# Mutating a nanobody against a carbon-nitrogen hydrolase family protein

The target was a carbon-nitrogen hydrolase family protein from Zunongwangia, possibly a single domain of it: MKIALAQLQSESGNIKANMAKHLDFITKAAKDKADFIVFPELSLTNYEPNLAKDLAFDENDGRLEIFKDYSAKYKIAIGLGLPLKMGNQIHIAMVIFKPKSNIQYYFKQYLHEDEVPFFSA

The starting binder was a nanobody (VHH): QVQLQESGGGLVQAGGSLRLSCAASAAISSSYYVGWYRQAPGKERAAAAAAFSDGDTLAADSVKGRFTISRDNAKNTVYLQMNSLKPEDTAVYYCAALSYTGSGEDYWGQGTQVTVSS

The site was largely helical. Binder Tyr33 (CDR1) and Tyr37 (framework) hydrogen-bonded to target Asp69, while binder Tyr33 and Tyr100 (CDR3) lay against target Ile66. CDR2 met target Ala72 and Lys73, and CDR3 also reached target Lys16. Residues are numbered sequentially along each chain, without an antibody scheme.

All structures and effects were computed rather than measured, with each outcome drawn from a comparison of predicted interfaces.

## 1. F52R + S103T

F52R + S103T came out behind the starting design in the prediction. Binder Phe52 had rested on target Lys73, and binder Ser103 on target Lys16. Arginine beside lysine may bring repulsion, but the design had no reliable pose, and neither mutation was tested alone.

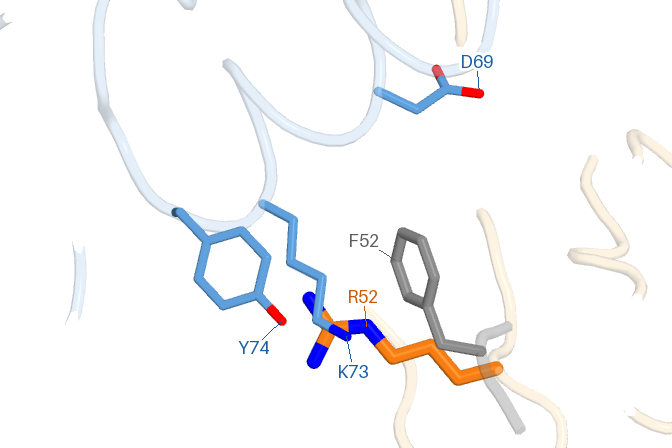
F52R near target Asp69, Lys73 and Tyr74, with the old side chain gray, the new one orange and target residues blue. Throughout, dashed lines are the polar contacts of just the one model drawn; the text follows the consensus of the predictions, so the two can differ.

## 2. S103D

On its own, S103D was predicted to be harmful. The serine had contacted target Lys16, so aspartate might have offered a salt bridge. No dependable pose emerged to show one, and the contacts left the result unexplained.

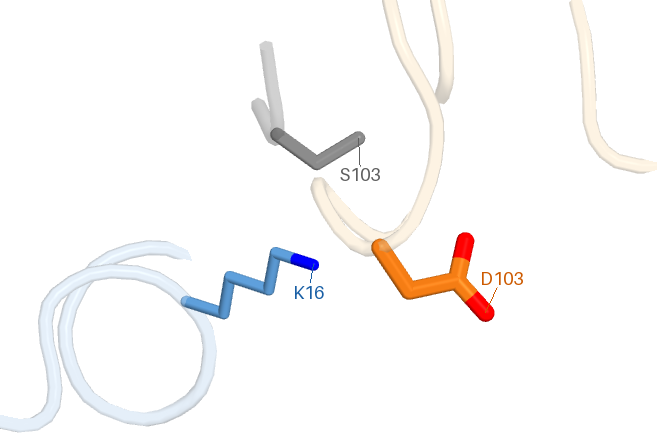
S103D beside target Lys16.

## 3. D54H + Y100F

The design with D54H + Y100F was predicted to bind more weakly. Binder Asp54 had formed a salt bridge with target Lys73, which histidine cannot reproduce. Phenylalanine kept the ring that had met target Ile66 and Tyr70 but lacked the hydroxyl. The new pose was uncertain, and either loss could have mattered.

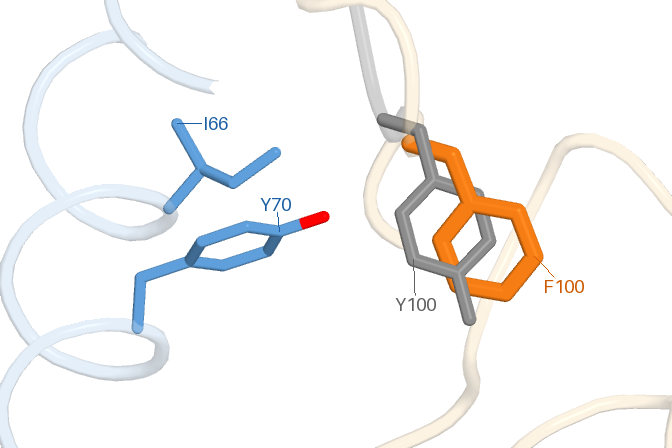
Y100F with target Ile66 and Tyr70.

## 4. Y33K + D54E

Y33K + D54E was predicted to destabilize the complex, and its placement was unclear. Glutamate preserved the charge facing target Lys73, with a longer reach. Lysine could in principle pair with target Asp69, but may have been a poor substitute for a ring that also covered target Ile66.

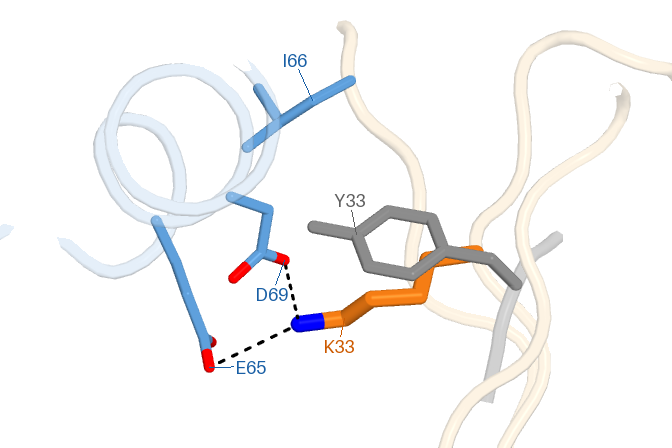
Y33K near target Glu65, Ile66 and Asp69.

## 5. L58F

The prediction put L58F behind the starting design. Binder Leu58 had sat against target Ala72. A larger, rigid ring may fit poorly so close to the helix, although no trustworthy pose was available to confirm crowding.

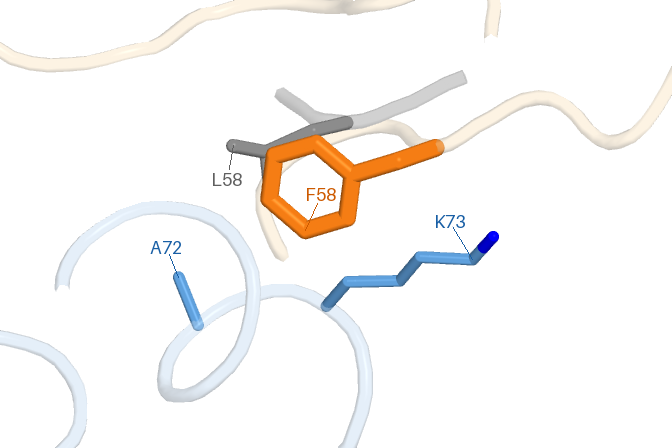
L58F beside target Ala72 and Lys73.

## 6. Y100F + G102Y

Together, Y100F + G102Y were predicted to be damaging. Binder Tyr100 had leaned on target Ile66 and Tyr70, whereas binder Gly102 only grazed target Met19 and Arg63. The new contacts were unresolved. Glycine permits backbone turns that other residues resist, so replacing it may have disturbed CDR3.

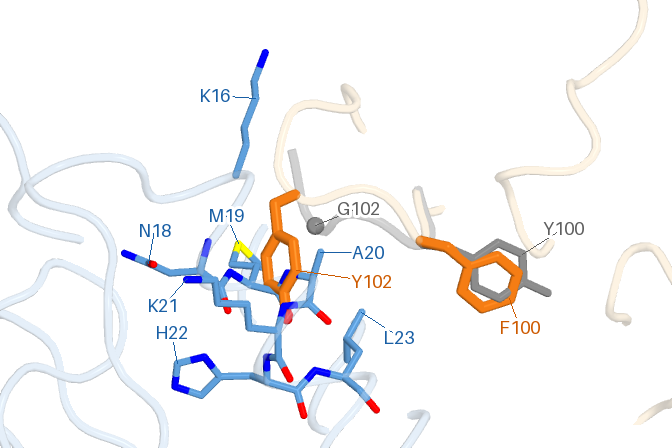
Y100F + G102Y near target Lys16, Met19, Ala20 and Leu23.

## 7. S99F

Weaker binding was predicted for S99F. Binder Ser99 had made only glancing contact with target Ile66. Although phenylalanine suits a hydrophobic neighbour, the design found no convincing pose, perhaps because the loop could not accommodate the ring.

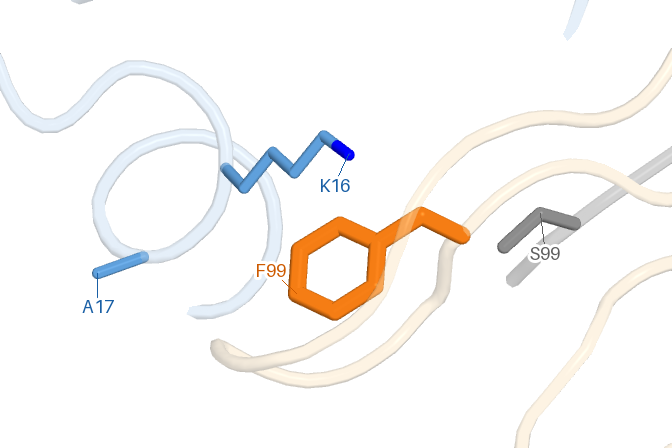
S99F with target Lys16 and Ala17.

## 8. T101V + E105P

T101V + E105P came out behind in the prediction, without a settled pose. Binder Thr101 had brushed target Lys16, Met19 and Ala20, and binder Glu105 had scarcely reached that lysine. Valine is close to threonine in size, while proline restricts the backbone and could have reshaped CDR3. Their effects could not be separated.

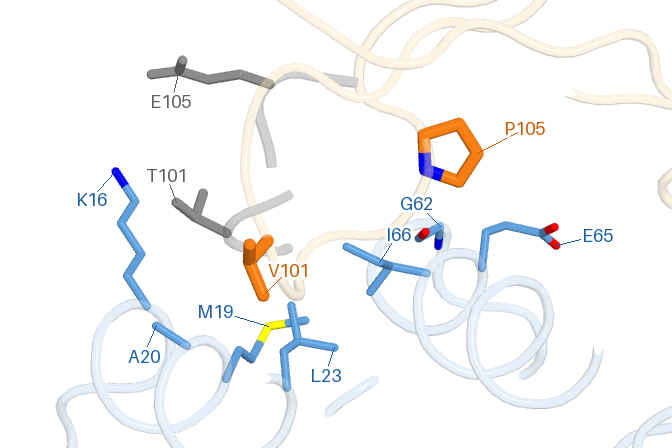
T101V + E105P near target Lys16, Met19, Ala20 and Gly62.

## 9. S103F + G104F

The pair S103F + G104F was predicted to be harmful, so the starting design remained the best so far. The serine had touched target Lys16, and the glycine had skimmed target Arg63. Adjacent bulky rings may have strained the loop, though their positions could not be established.

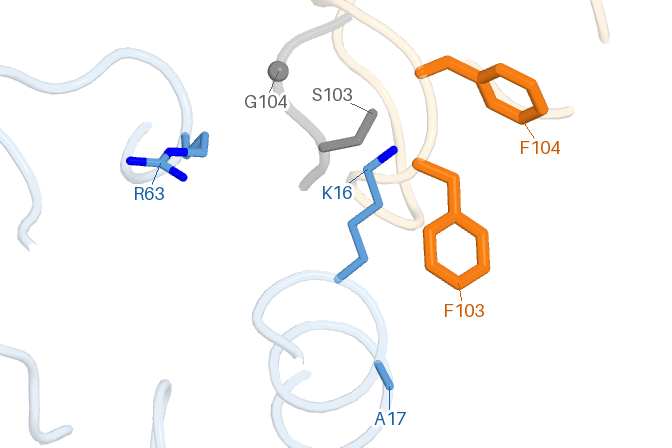
S103F + G104F with target Lys16, Ala17 and Arg63.

## 10. L58I + D106N

L58I + D106N came out far ahead in the prediction and became the best design so far. Where leucine had met only target Ala72, isoleucine also reached target Asp69 and Lys73. Binder Asp106 had hardly engaged target Gly62 and Arg63, but asparagine hydrogen-bonded to the Gly62 backbone. Its amide can donate a hydrogen bond, which a carboxylate cannot.

Elsewhere, binder Tyr37 gained packing against target Glu65, and binder Asp61 against target Lys100. Both mutations were carried forward, and neither could be given sole credit.

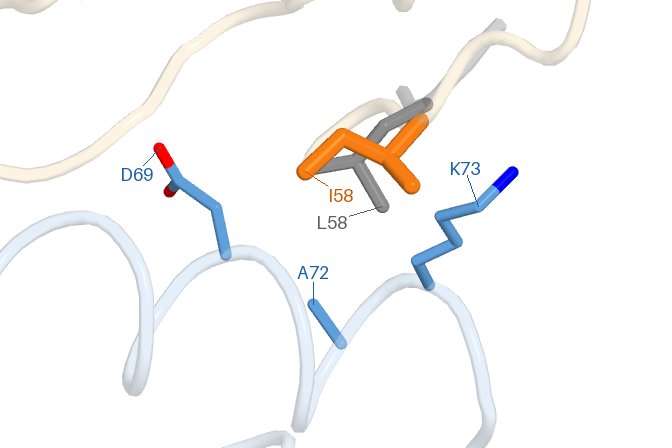
L58I beside target Asp69, Ala72 and Lys73.

## 11. Y33F + I58V + Y100Q

Against this new best, Y33F + I58V + Y100Q was predicted to bind far more weakly. Phenylalanine lacked the hydroxyl that had bonded to target Asp69, valine offered less surface near target Ala72, and glutamine removed a ring from target Ile66 and Tyr70. With no clear pose, all remained plausible causes.

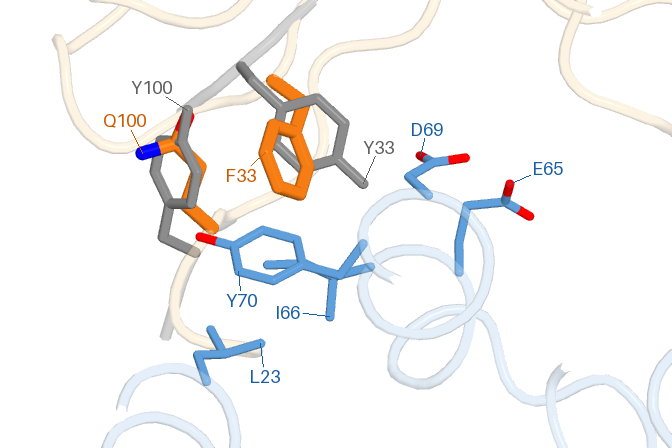
Y33F + Y100Q near target Ile66, Asp69 and Tyr70.

## 12. D56S + I58L + E105S

D56S + I58L + E105S was predicted to be advantageous and was carried forward. At binder position 56, a salt bridge to target Lys73 became a hydrogen bond. The restored Leu58 kept all of isoleucine's partners, so that broader packing did not require isoleucine. Binder position 105 had no persistent contact before or after.

Binder Asp61 gained a salt bridge to target Lys75, while binder Asp54 lost its bridge to Lys73. Binder Tyr37 and Phe52 also lost packing on target Glu65 and Asp69, respectively. These mixed changes did not readily explain the gain.

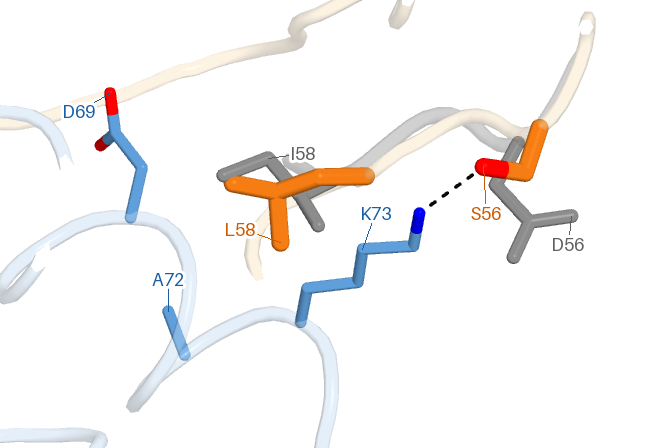
D56S + I58L with target Asp69, Ala72 and Lys73.

## 13. Y33I + L58E

Y33I + L58E was predicted to destabilize the complex severely, and no reliable arrangement emerged. Isoleucine could not replace tyrosine's hydrogen bond to target Asp69. Glutamate put a negative charge where leucine had touched that same aspartate, so repulsion may have added to the cost.

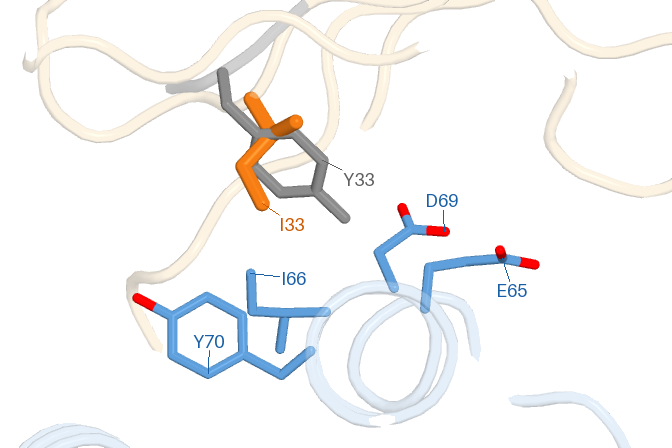
Y33I near target Ile66, Asp69 and Tyr70.

## 14. T101E + G102Y

The prediction placed T101E + G102Y far behind the best design so far. Binder Glu101 kept threonine's contact with target Lys16 and added a salt bridge. Binder Tyr102 also lay on that lysine, replacing glycine's faint contacts with target Met19 and Arg63. The added contacts did not explain the loss; loop strain or the cost of stripping water from charges might.

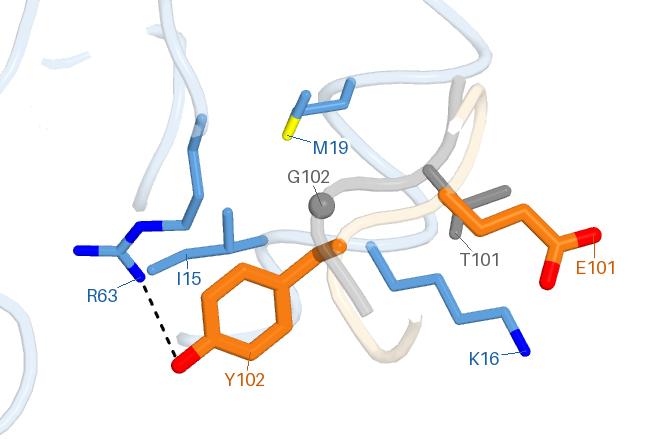
T101E + G102Y with target Lys16, Met19 and Arg63.

## 15. T101L

T101L was predicted to be helpful and gave the new best design. Threonine had rested on target Lys16 alone, whereas leucine extended to target Met19 and Ala20 as well. This isolated mutation suggested that a longer aliphatic side chain suited the nonpolar patch formed by methionine, alanine and the lysine's hydrocarbon stem.

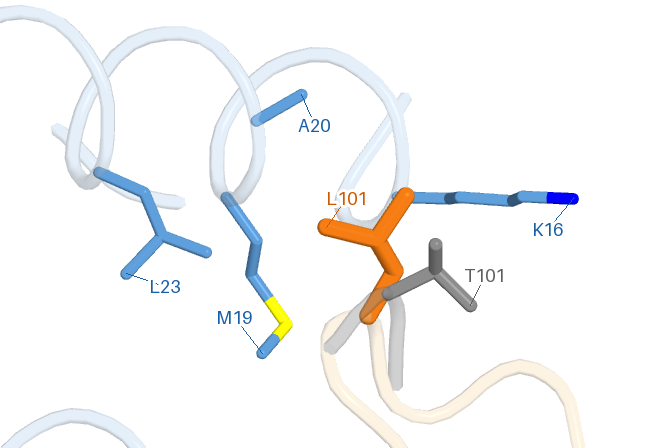
T101L beside target Lys16, Met19, Ala20 and Leu23.

## 16. S99R

Much weaker binding was predicted for S99R. Serine had lightly touched target Ile66, but arginine found no lasting partner. The pose shifted, and binder Ser103 lost its contact with target Lys16. Together with S99F, this suggested that position 99 had little room for a large side chain.

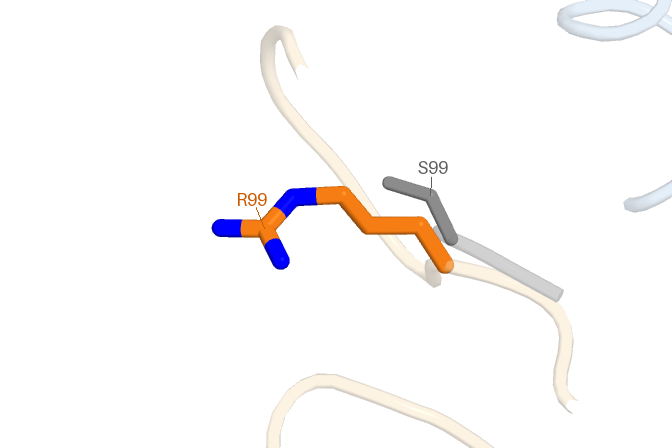
S99R, with no target residue close enough to be drawn.

## 17. L101R + N106D

L101R + N106D was predicted to be highly damaging, and its pose was undetermined. Arginine brought positive charge to the position that had covered target Lys16, Met19 and Ala20. Aspartate removed the amide that had bonded to the backbone of target Gly62. Either or both could have been responsible.

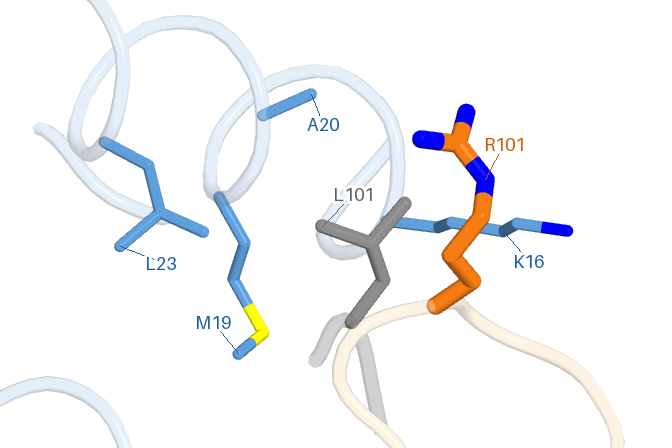
L101R near target Lys16, Met19 and Ala20.

## 18. G102I

By itself, G102I came out far behind in the prediction. Glycine had only marginal contact with target Met19 and Arg63, and isoleucine could not be placed with confidence. Both designs containing G102Y had also fallen behind, consistent with a need for glycine's small size or flexibility.

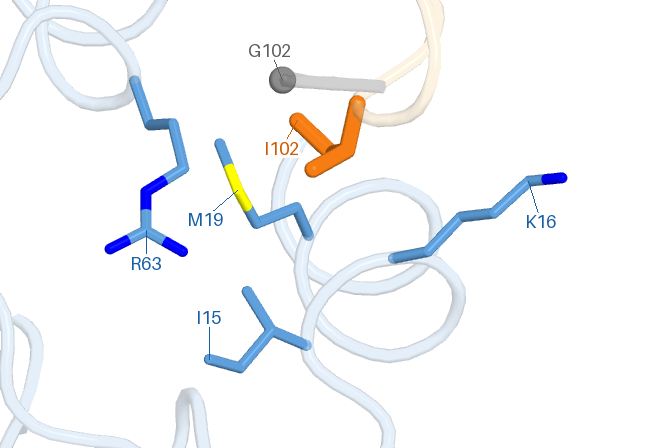
G102I with target Lys16, Met19 and Arg63.

## 19. Y100W + L101Y

With Y100W + L101Y, the nanobody was predicted to bind far more weakly. Binder Tyr100 had by now contacted only target Ile66, and tryptophan added target Leu23 and Tyr70. Binder Tyr101 kept target Lys16 and Ala20 but lost Met19. The neighbouring rings may have fitted poorly together, though neither was tested alone.

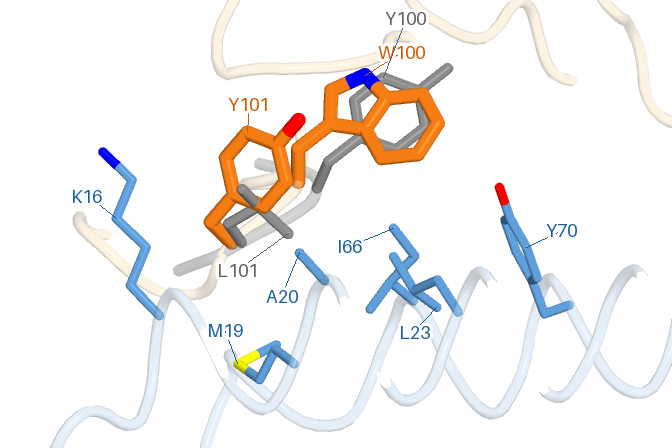
Y100W + L101Y near target Lys16, Met19, Ala20, Leu23, Ile66 and Tyr70.

## The final design and what the target favored

Design 15 was the best overall, carrying D56S + T101L + E105S + D106N relative to the start: QVQLQESGGGLVQAGGSLRLSCAASAAISSSYYVGWYRQAPGKERAAAAAAFSDGSTLAADSVKGRFTISRDNAKNTVYLQMNSLKPEDTAVYYCAALSYLGSGSNYWGQGTQVTVSS

It came out far ahead of the starting design in the prediction, although confidence in its modelled interface was only moderate.

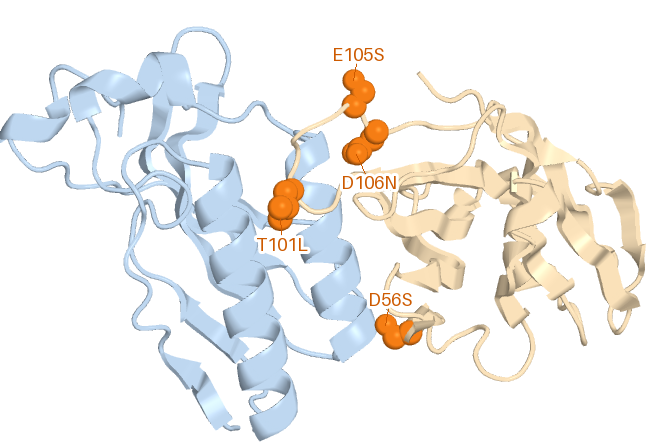
The final complex, with the target pale blue, the binder pale orange and the side chains that differ from the start as orange spheres.

The predictions favored keeping binder Tyr33 and Tyr37 as hydrogen-bond partners for target Asp69, with the rings of Tyr33 and Tyr100 over target Ile66. In CDR2, Phe52 and a medium aliphatic residue at 58 packed around target Lys73, which also bonded to binder Ser56. In the framework, acidic Asp61 paired with target Lys75 and Lys100, and Glu44 bonded to target Asn102.

In CDR3, the clearest preference was leucine at 101, against target Lys16, Met19 and Ala20. An amide at binder position 106 reached the backbone of target Gly62, although its benefit was never isolated.

The predictions argued against large side chains at binder position 99, bulk in place of Gly102, phenylalanine at 58 and aspartate at 103. Replacing binder Tyr33 or Tyr100 also fared poorly, though always alongside other mutations. Overall, they favored well-fitted aliphatic packing and small loop residues over extra rings or charges.